# Minibinder design against a GIY-YIG domain-containing protein

The binder covered a surface with three parts: a set of strands offering backbone hydrogen bonds, a loop rich in lysines and aromatic rings, and a positively charged helical patch. This surface belonged to the target, a GIY-YIG domain-containing protein from the Patescibacteria group.

Target sequence: MKFYYVYLLYNPKKNFIYIGYSENLKQRVQEHDKGKVKSTKFYTPLKLIFYEAYPTRSDAQRREKYLKSNKGRTTLMTMMKDFFEKG

Starting 90-residue minibinder: MKSREERIEEITEEFVGQFLNRVGVPDDMSDEEVKELRESLRRAGRRALRSGSSSDFSDARRVLKRLKKPGEAIEVVKELLPEAIRKLRQ

This is the structural model for those sequences.
């Protein structure tokens, strides 16, 4: 079964959260780490702190869109309350 | 304790990051163009936070018009600036 990933990258010093979608999570995280992604290049270093796997592309993409929204940001803070509170 | 100016800078940087995550940037945009975009958004964020009004983001509008889908980028700014203002008031 193939999975489709929604993931969260974080830089606490820059207060930066990035939600992304990928079919190959390891490769995509490496691209971010190497500064190859324009949207995150100036926010390195980034730490992968969360990901979800979905069996369909459309379910993953719908989730990515939600997590990028203002409501989705609130959900993320609740989901990882202890992580963000410890700083 | 965070001063009002420190909170403005923090909320402004959060706004810029949210924009970049929501809209993205074209792969062929130069590093200098991305820096210009980020700085223009910072100016717009600071102005909105200091004035309490999200209606004037001319600081960013010129650069936003150079993106592939400038209408969508402008709508994202219109969504994020009021939220930034609300965060400052909390």
């Amino acid at each position: 079964m193939k999975f489709y990933y929604v993931y969260l990258l974080y830089n606490p010093k820059k207060n930066f959260i990035y939600i992304g979608y990928s079919e190959n999570l390891k490769q995509r995280v490496q691209e971010h780490d190497k500064g190859k992604v324009k949207s995150t290049k100036f926010y390195t270093p980034l730490k992968l702190i969360f990901y979800e796997a979905y069996p369909t592309r459309s379910d993953a993409q719908r989730r990515e869109k939600y997590l990028k929204s203002n409501k989705g940001r609130t959900t993320l803070m609740t989901m990882m309350k202890d992580f963000f509170e410890k700083g | 304790m965070k001063s009002r100016e420190e909170r403005i800078e923090e909320i402004t940087e959060e706004f810029v990051g949210q924009f970049l995550n929501r809209v993205g940037v074209p792969d062929d945009m130069s590093d200098e163009e991305v820096k210009e975009l980020r700085e223009s958004l910072r100016r717009a964020g600071r102005r909105a936070l200091r004035s309490g009004s999200s209606s004037d983001f001319s600081d960013a509008r010129r650069v936003l018009k150079r993106l592939k889908k400038p209408g969508e980028a402008i709508e994202v700014v219109k969504e994020l600036l009021p939220e930034a203002i609300r965060k400052l008031r909390q």

Initially, the binder's first helix reached all three parts. The following loop and second helix lay against the target's loop, and the fourth helix met target N70. Below, residues belong to the binder unless marked as the target's. All structures and outcomes came from computation, and none was measured experimentally.

## 1. V25A and E79Y

The candidate carrying V25A and E79Y was predicted to bind worse than the starting design, which remained the current lead. In the loop, alanine preserved valine's contact with target K38 and its backbone hydrogen bond to target S39. In helix 4, tyrosine turned a marginal contact with target N70 into packing and a hydrogen bond. These contacts did not explain the decline.

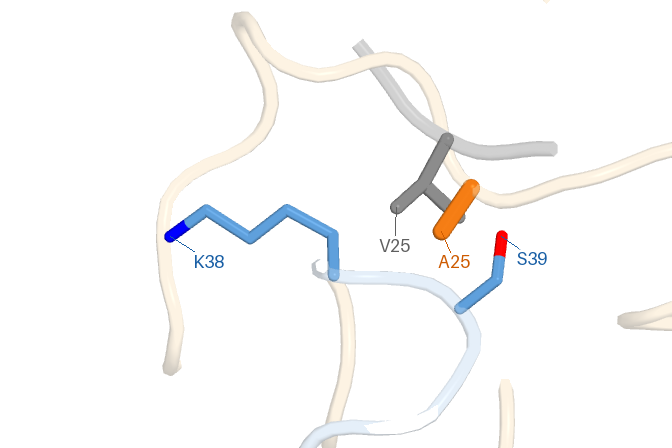
V25A beside target K38 and S39, with the old side chain gray, the new one orange and target residues blue. Dashes in these pictures mark polar contacts in a single prediction; the discussion ignores those that don't recur across predictions.

## 2. N21A and E83D

N21A with E83D was disfavored by the calculation. N21, in helix 1, had rested against target Y18, I19 and K68 and hydrogen-bonded to the backbone of target I19, while E83, in helix 4, had met target N70. The candidate could not be placed reliably. Losing the asparagine amide was a plausible cause, though shortening residue 83 may also have mattered.

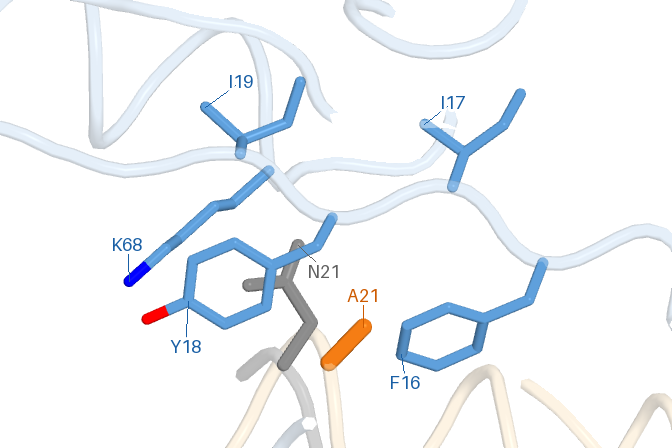
N21A with target F16, I17, Y18, I19 and K68.

## 3. D31V and K35Y

With D31V and K35Y in helix 2, predicted binding was far weaker. D31 had formed salt bridges with target K38 and K41, and both original residues had leaned on target F42. Valine cannot pair with lysine's charge, which may account for the loss, but the binding geometry was uncertain and neither mutation was tested alone.

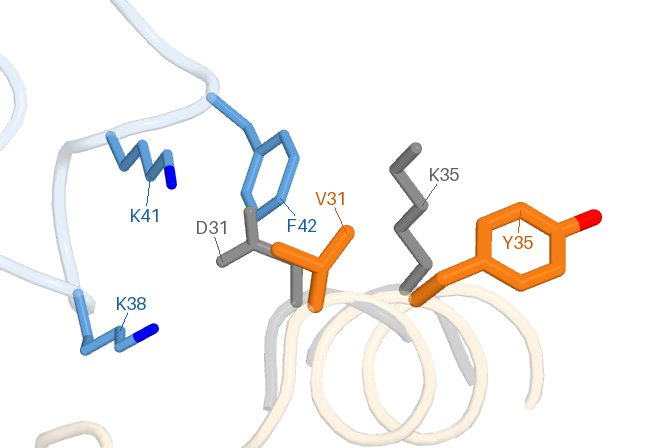
D31V and K35Y laid onto the earlier design's pose, with target K38, K41 and F42.

## 4. M29E and S54A

The loop mutations M29E and S54A were strongly disfavored. M29 had hydrogen-bonded to target K38 through its backbone, and S54 had no lasting target contact. No dependable complex emerged. Since glutamate could in principle make the same backbone bond, the earlier contacts offered no clear explanation.

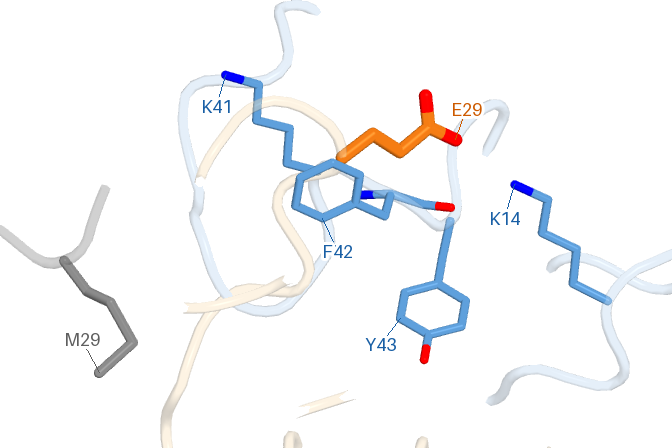
M29E laid onto the earlier design's pose, with target K14, K41, F42 and Y43.

## 5. P26D and D27E

The P26D and D27E candidate was predicted to bind better and became the current lead. Both loop positions only grazed target K38, before and after. Elsewhere, V25 lost its backbone bond to target S39, and D31 its salt bridge to target K38. The contacts therefore did not account for the gain, although extra negative charge may have suited the nearby target lysines.

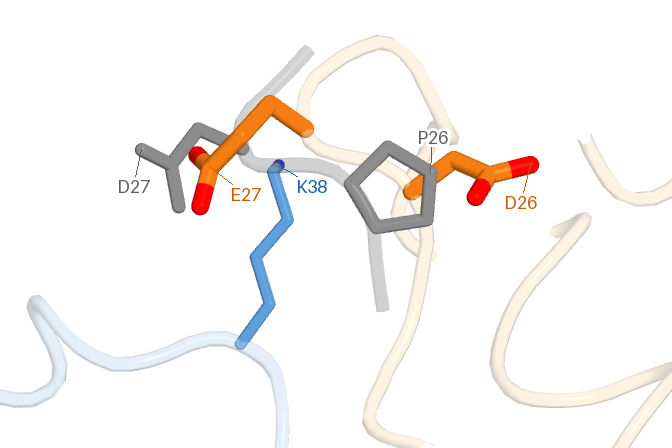
P26D and D27E near target K38.

## 6. D26Q and E27D

D26Q together with E27D weakened predicted binding relative to the new lead. Both positions stayed at the fringe of target K38. V25 regained its backbone bond to target S39, while binder R38 stopped packing against target Y43. The result fitted a preference for a more acidic loop, or for glutamate's longer reach at position 27, without separating the two.

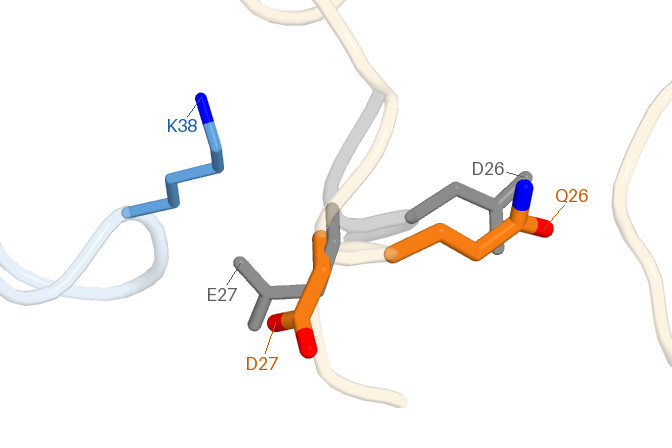
D26Q and E27D near target K38.

## 7. R22E and E83R

Two charge reversals, R22E and E83R, were disfavored. In helix 1, E22 kept little of arginine's contact with target K68, whereas R83 still lay against target N70. Target R73 lost its salt bridge with E14 and its packing with Q18, but gained a hydrogen bond from N21. A looser fit along the basic patch may have outweighed any benefit from an acid there.

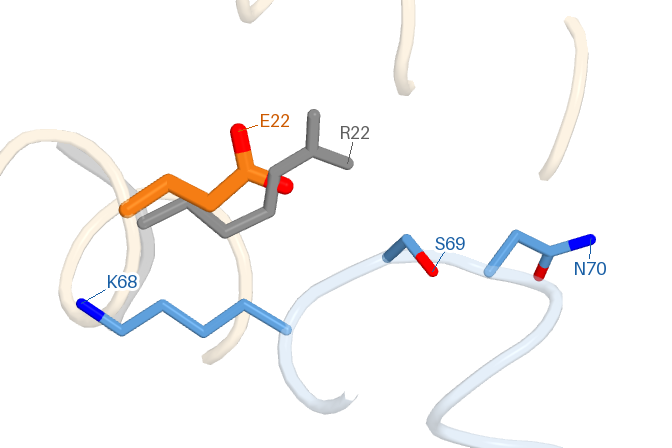
R22E with target K68, S69 and N70.

## 8. V16M and N21M

The candidate with V16M and N21M in helix 1 was predicted to bind far worse. Position 16 remained peripheral to target Y43. M21 still fitted against target Y18, I19 and K68, but the hydrogen bonds to the latter two disappeared, and several contacts shifted elsewhere. This suggested that filling the space at position 21 could not replace polar pairing with the target strand.

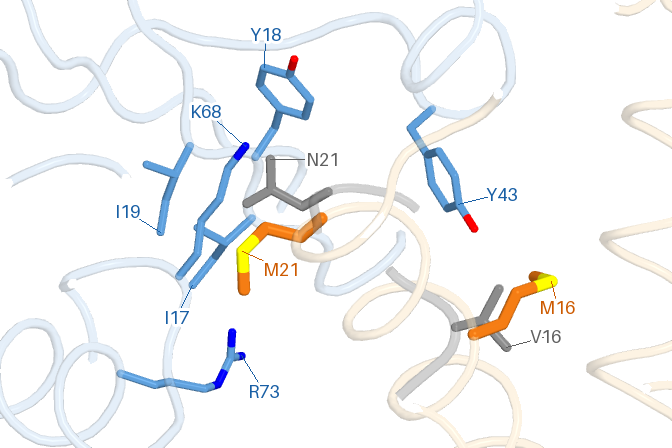
N21M and V16M with target I17, Y18, I19, Y43, K68 and R73.

## 9. R38M and P82R

Predicted binding was stronger with R38M and P82R, and both entered the current lead. In helix 2, methionine retained arginine's packing against target F42 and Y43 while giving up the hydrogen bond to the tyrosine. A flexible, nonpolar side chain may have suited these rings better than a charge. Position 82, in helix 4, made no persistent contact in either form, but an indirect contribution remained possible.

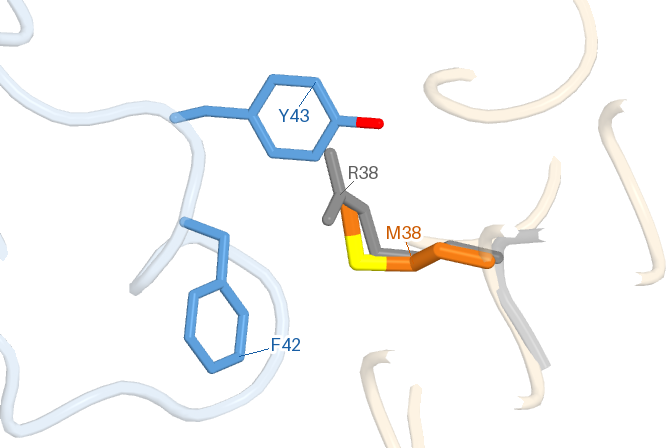
R38M with target F42 and Y43.

## 10. E10N and L20E

The calculation strongly disfavored E10N with L20E, both in helix 1. Position 10 only brushed target N15 in either form. E20 kept leucine's contact with target Y43 and also reached target S39, but M38 came away from target F42 and Y43, and D31 lost its packing against target K41. A carboxylate, which is costly to shield from water, probably disturbed this aromatic region.

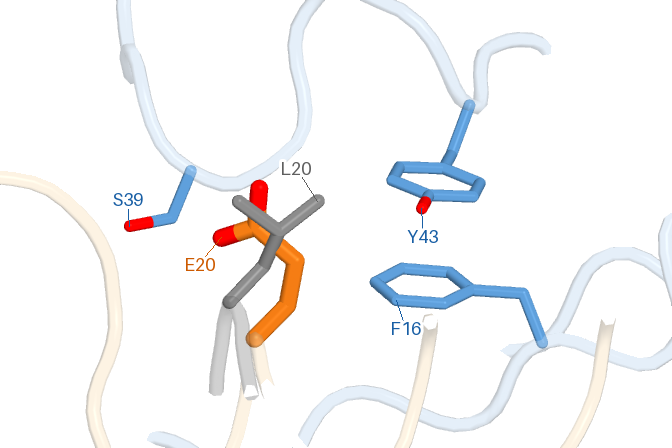
L20E with target F16, S39 and Y43.

## 11. E14F and Q18K

E14F and Q18K, in helix 1, gave weaker predicted binding. E14 had formed a salt bridge with target R73, while Q18 had lain against that arginine and hydrogen-bonded to target N70. Both replacements made only glancing contacts, although N21 gained a hydrogen bond to target R73. Removing an acid and adding a base likely made a poor match for this positive patch.

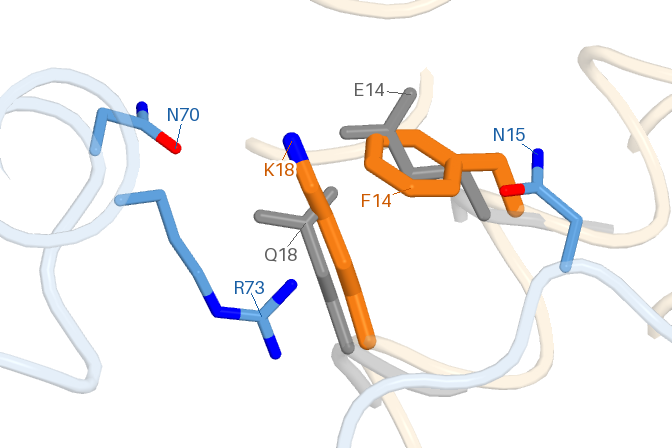
Q18K and E14F with target N15, N70 and R73.

## 12. R22D and K35F

Combining R22D and K35F produced a candidate predicted to bind worse. Phenylalanine sat against target F42, as lysine had. The short aspartate largely lost contact with target K68, and target R73 again traded its E14 salt bridge for a hydrogen bond from N21. The resemblance to candidate 7 suggested that acids suited position 22 poorly, though each came with another mutation.

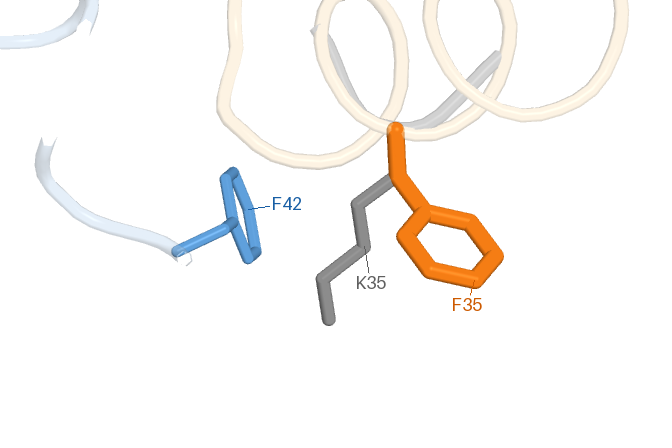
K35F beside target F42.

## 13. E27R and L80V

The pair E27R and L80V was disfavored. Loop position 27 remained in faint contact with target K38, and shortening L80 in helix 4 removed a slight touch on target N70. These small changes explained little, but repulsion between the new arginine and the target's lysines was possible.

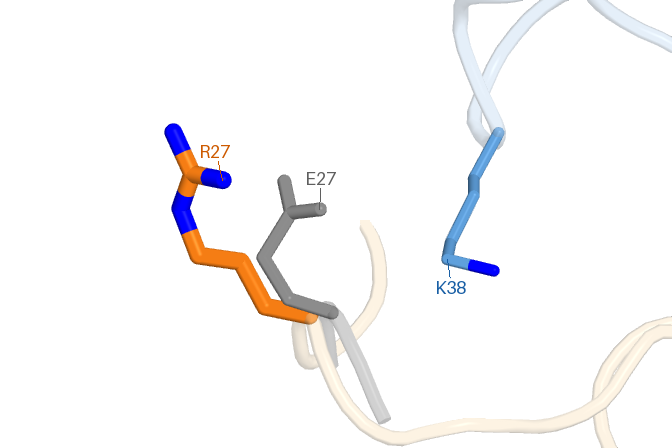
E27R near target K38.

## 14. Q18E and V25A

The calculation favored Q18E with V25A, making this candidate the current lead. E18 gave up glutamine's hydrogen bond to target N70 and took over the salt bridge to target R73 from E14, which now hydrogen-bonded to target N15. A25 stayed against target K38 and restored the backbone bond to target S39. D31 recovered its salt bridge to target K38 and E79 bonded to target N70, while N21 lost packing against target I19 and K68.

The new charge pair and a better-seated loop could each have helped. V25A had also appeared in disfavored candidate 1, so its own effect stayed unresolved.

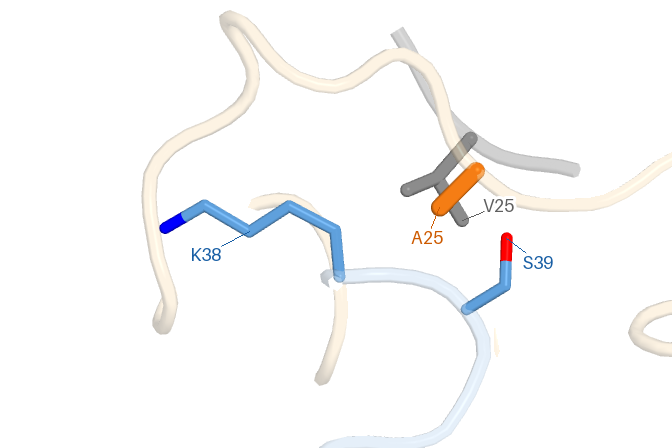
V25A with target K38 and S39.

## 15. G17A and E83Q

Predicted binding weakened with G17A and E83Q. The added methyl in helix 1 pressed against target F16 and Y43, which glycine had scarcely reached, but N21 lost its packing with target Y18. Q83 kept the hydrogen bond to target N70. Alanine may have wedged the helix away from the strand, or the lost charge at position 83 may have mattered.

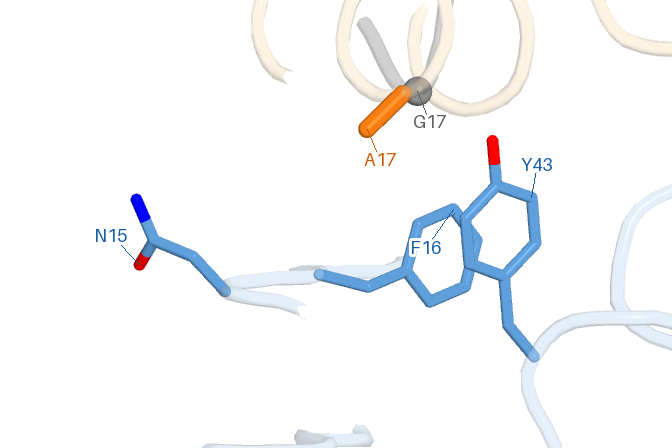
G17A with target N15, F16 and Y43.

## 16. R22Y and S30Y

The R22Y and S30Y candidate was predicted to bind much worse. Y22 still met target K68 but lacked the hydrogen bond that arginine made to target N70 in the current lead. In the loop, Y30 lost serine's light contact with target K38. The missing bond and added bulk may have contributed, but the contacts did not fully explain so large a drop.

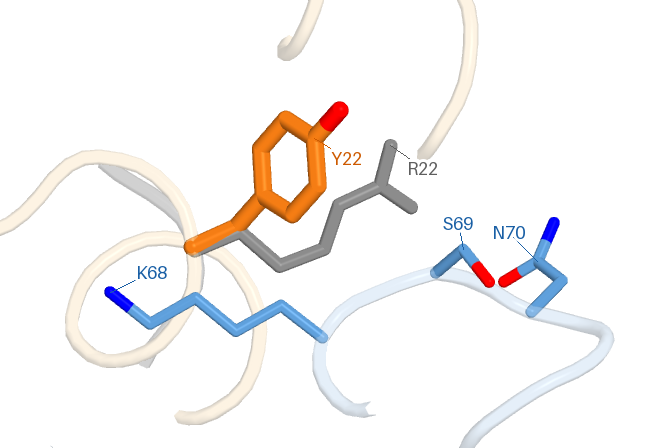
R22Y with target K68, S69 and N70.

## 17. N21Q and E27N

N21Q with E27N was strongly disfavored. Q21 kept the contact with target Y18 and the bond to the backbone of target I19, adding another to that of target I17. N27, however, disengaged, whereas E27 in the current lead had nestled against target V37 and K38 and hydrogen-bonded to that lysine's backbone. Losing this anchor, accommodating a longer amide at position 21, or both could have been responsible.

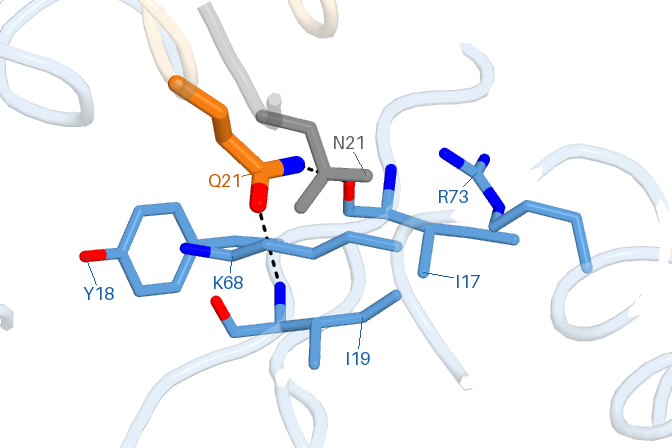
N21Q with target I17, Y18, I19, K68 and R73.

## The final design and what the target wants

Candidate 14 was the best overall and was predicted to bind far better than the start, in a confidently modelled complex. It carried Q18E, V25A, P26D, D27E, R38M and P82R.

Final sequence: MKSREERIEEITEEFVGEFLNRVGADEDMSDEEVKELMESLRRAGRRALRSGSSSDFSDARRVLKRLKKPGEAIEVVKELLREAIRKLRQ

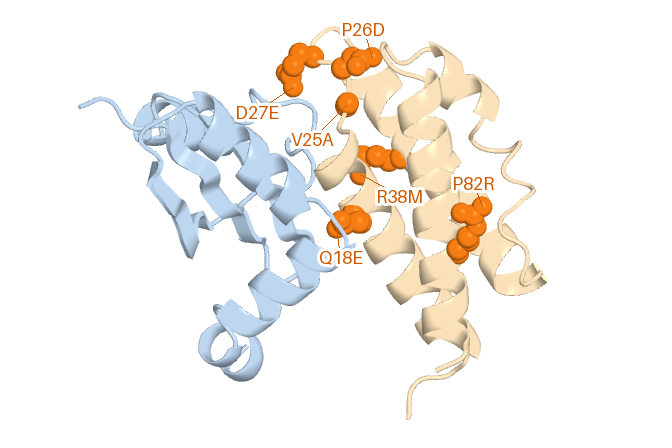
The final complex, with the target pale blue, the binder pale orange and side chains that differ from the start as orange spheres.

Because mutations came in pairs, preferences at single positions were inferred. Along the target's strands, the predictions favored glycine at 17 and asparagine at 21, whose short amide bonded to the backbone of target I19. At the helical patch, they favored an acid at 14 or 18 paired with target R73, and arginine at 22 reaching target K68 and N70. E79 and E83 added hydrogen bonds to target N70.

Facing the target's lysine-rich loop, the predictions favored acids at 26, 27 and 31, supported by backbone bonds from 25 and 29. Target F42 and Y43 were best covered by nonpolar side chains at 20, 34 and 38, with K35 alongside.

The calculations argued against acids at 20, 22 or 29, bases at 18 or 27, replacing N21, R22 or D31, and removing the loop's negative charge. Every candidate that introduced an aromatic residue was also disfavored.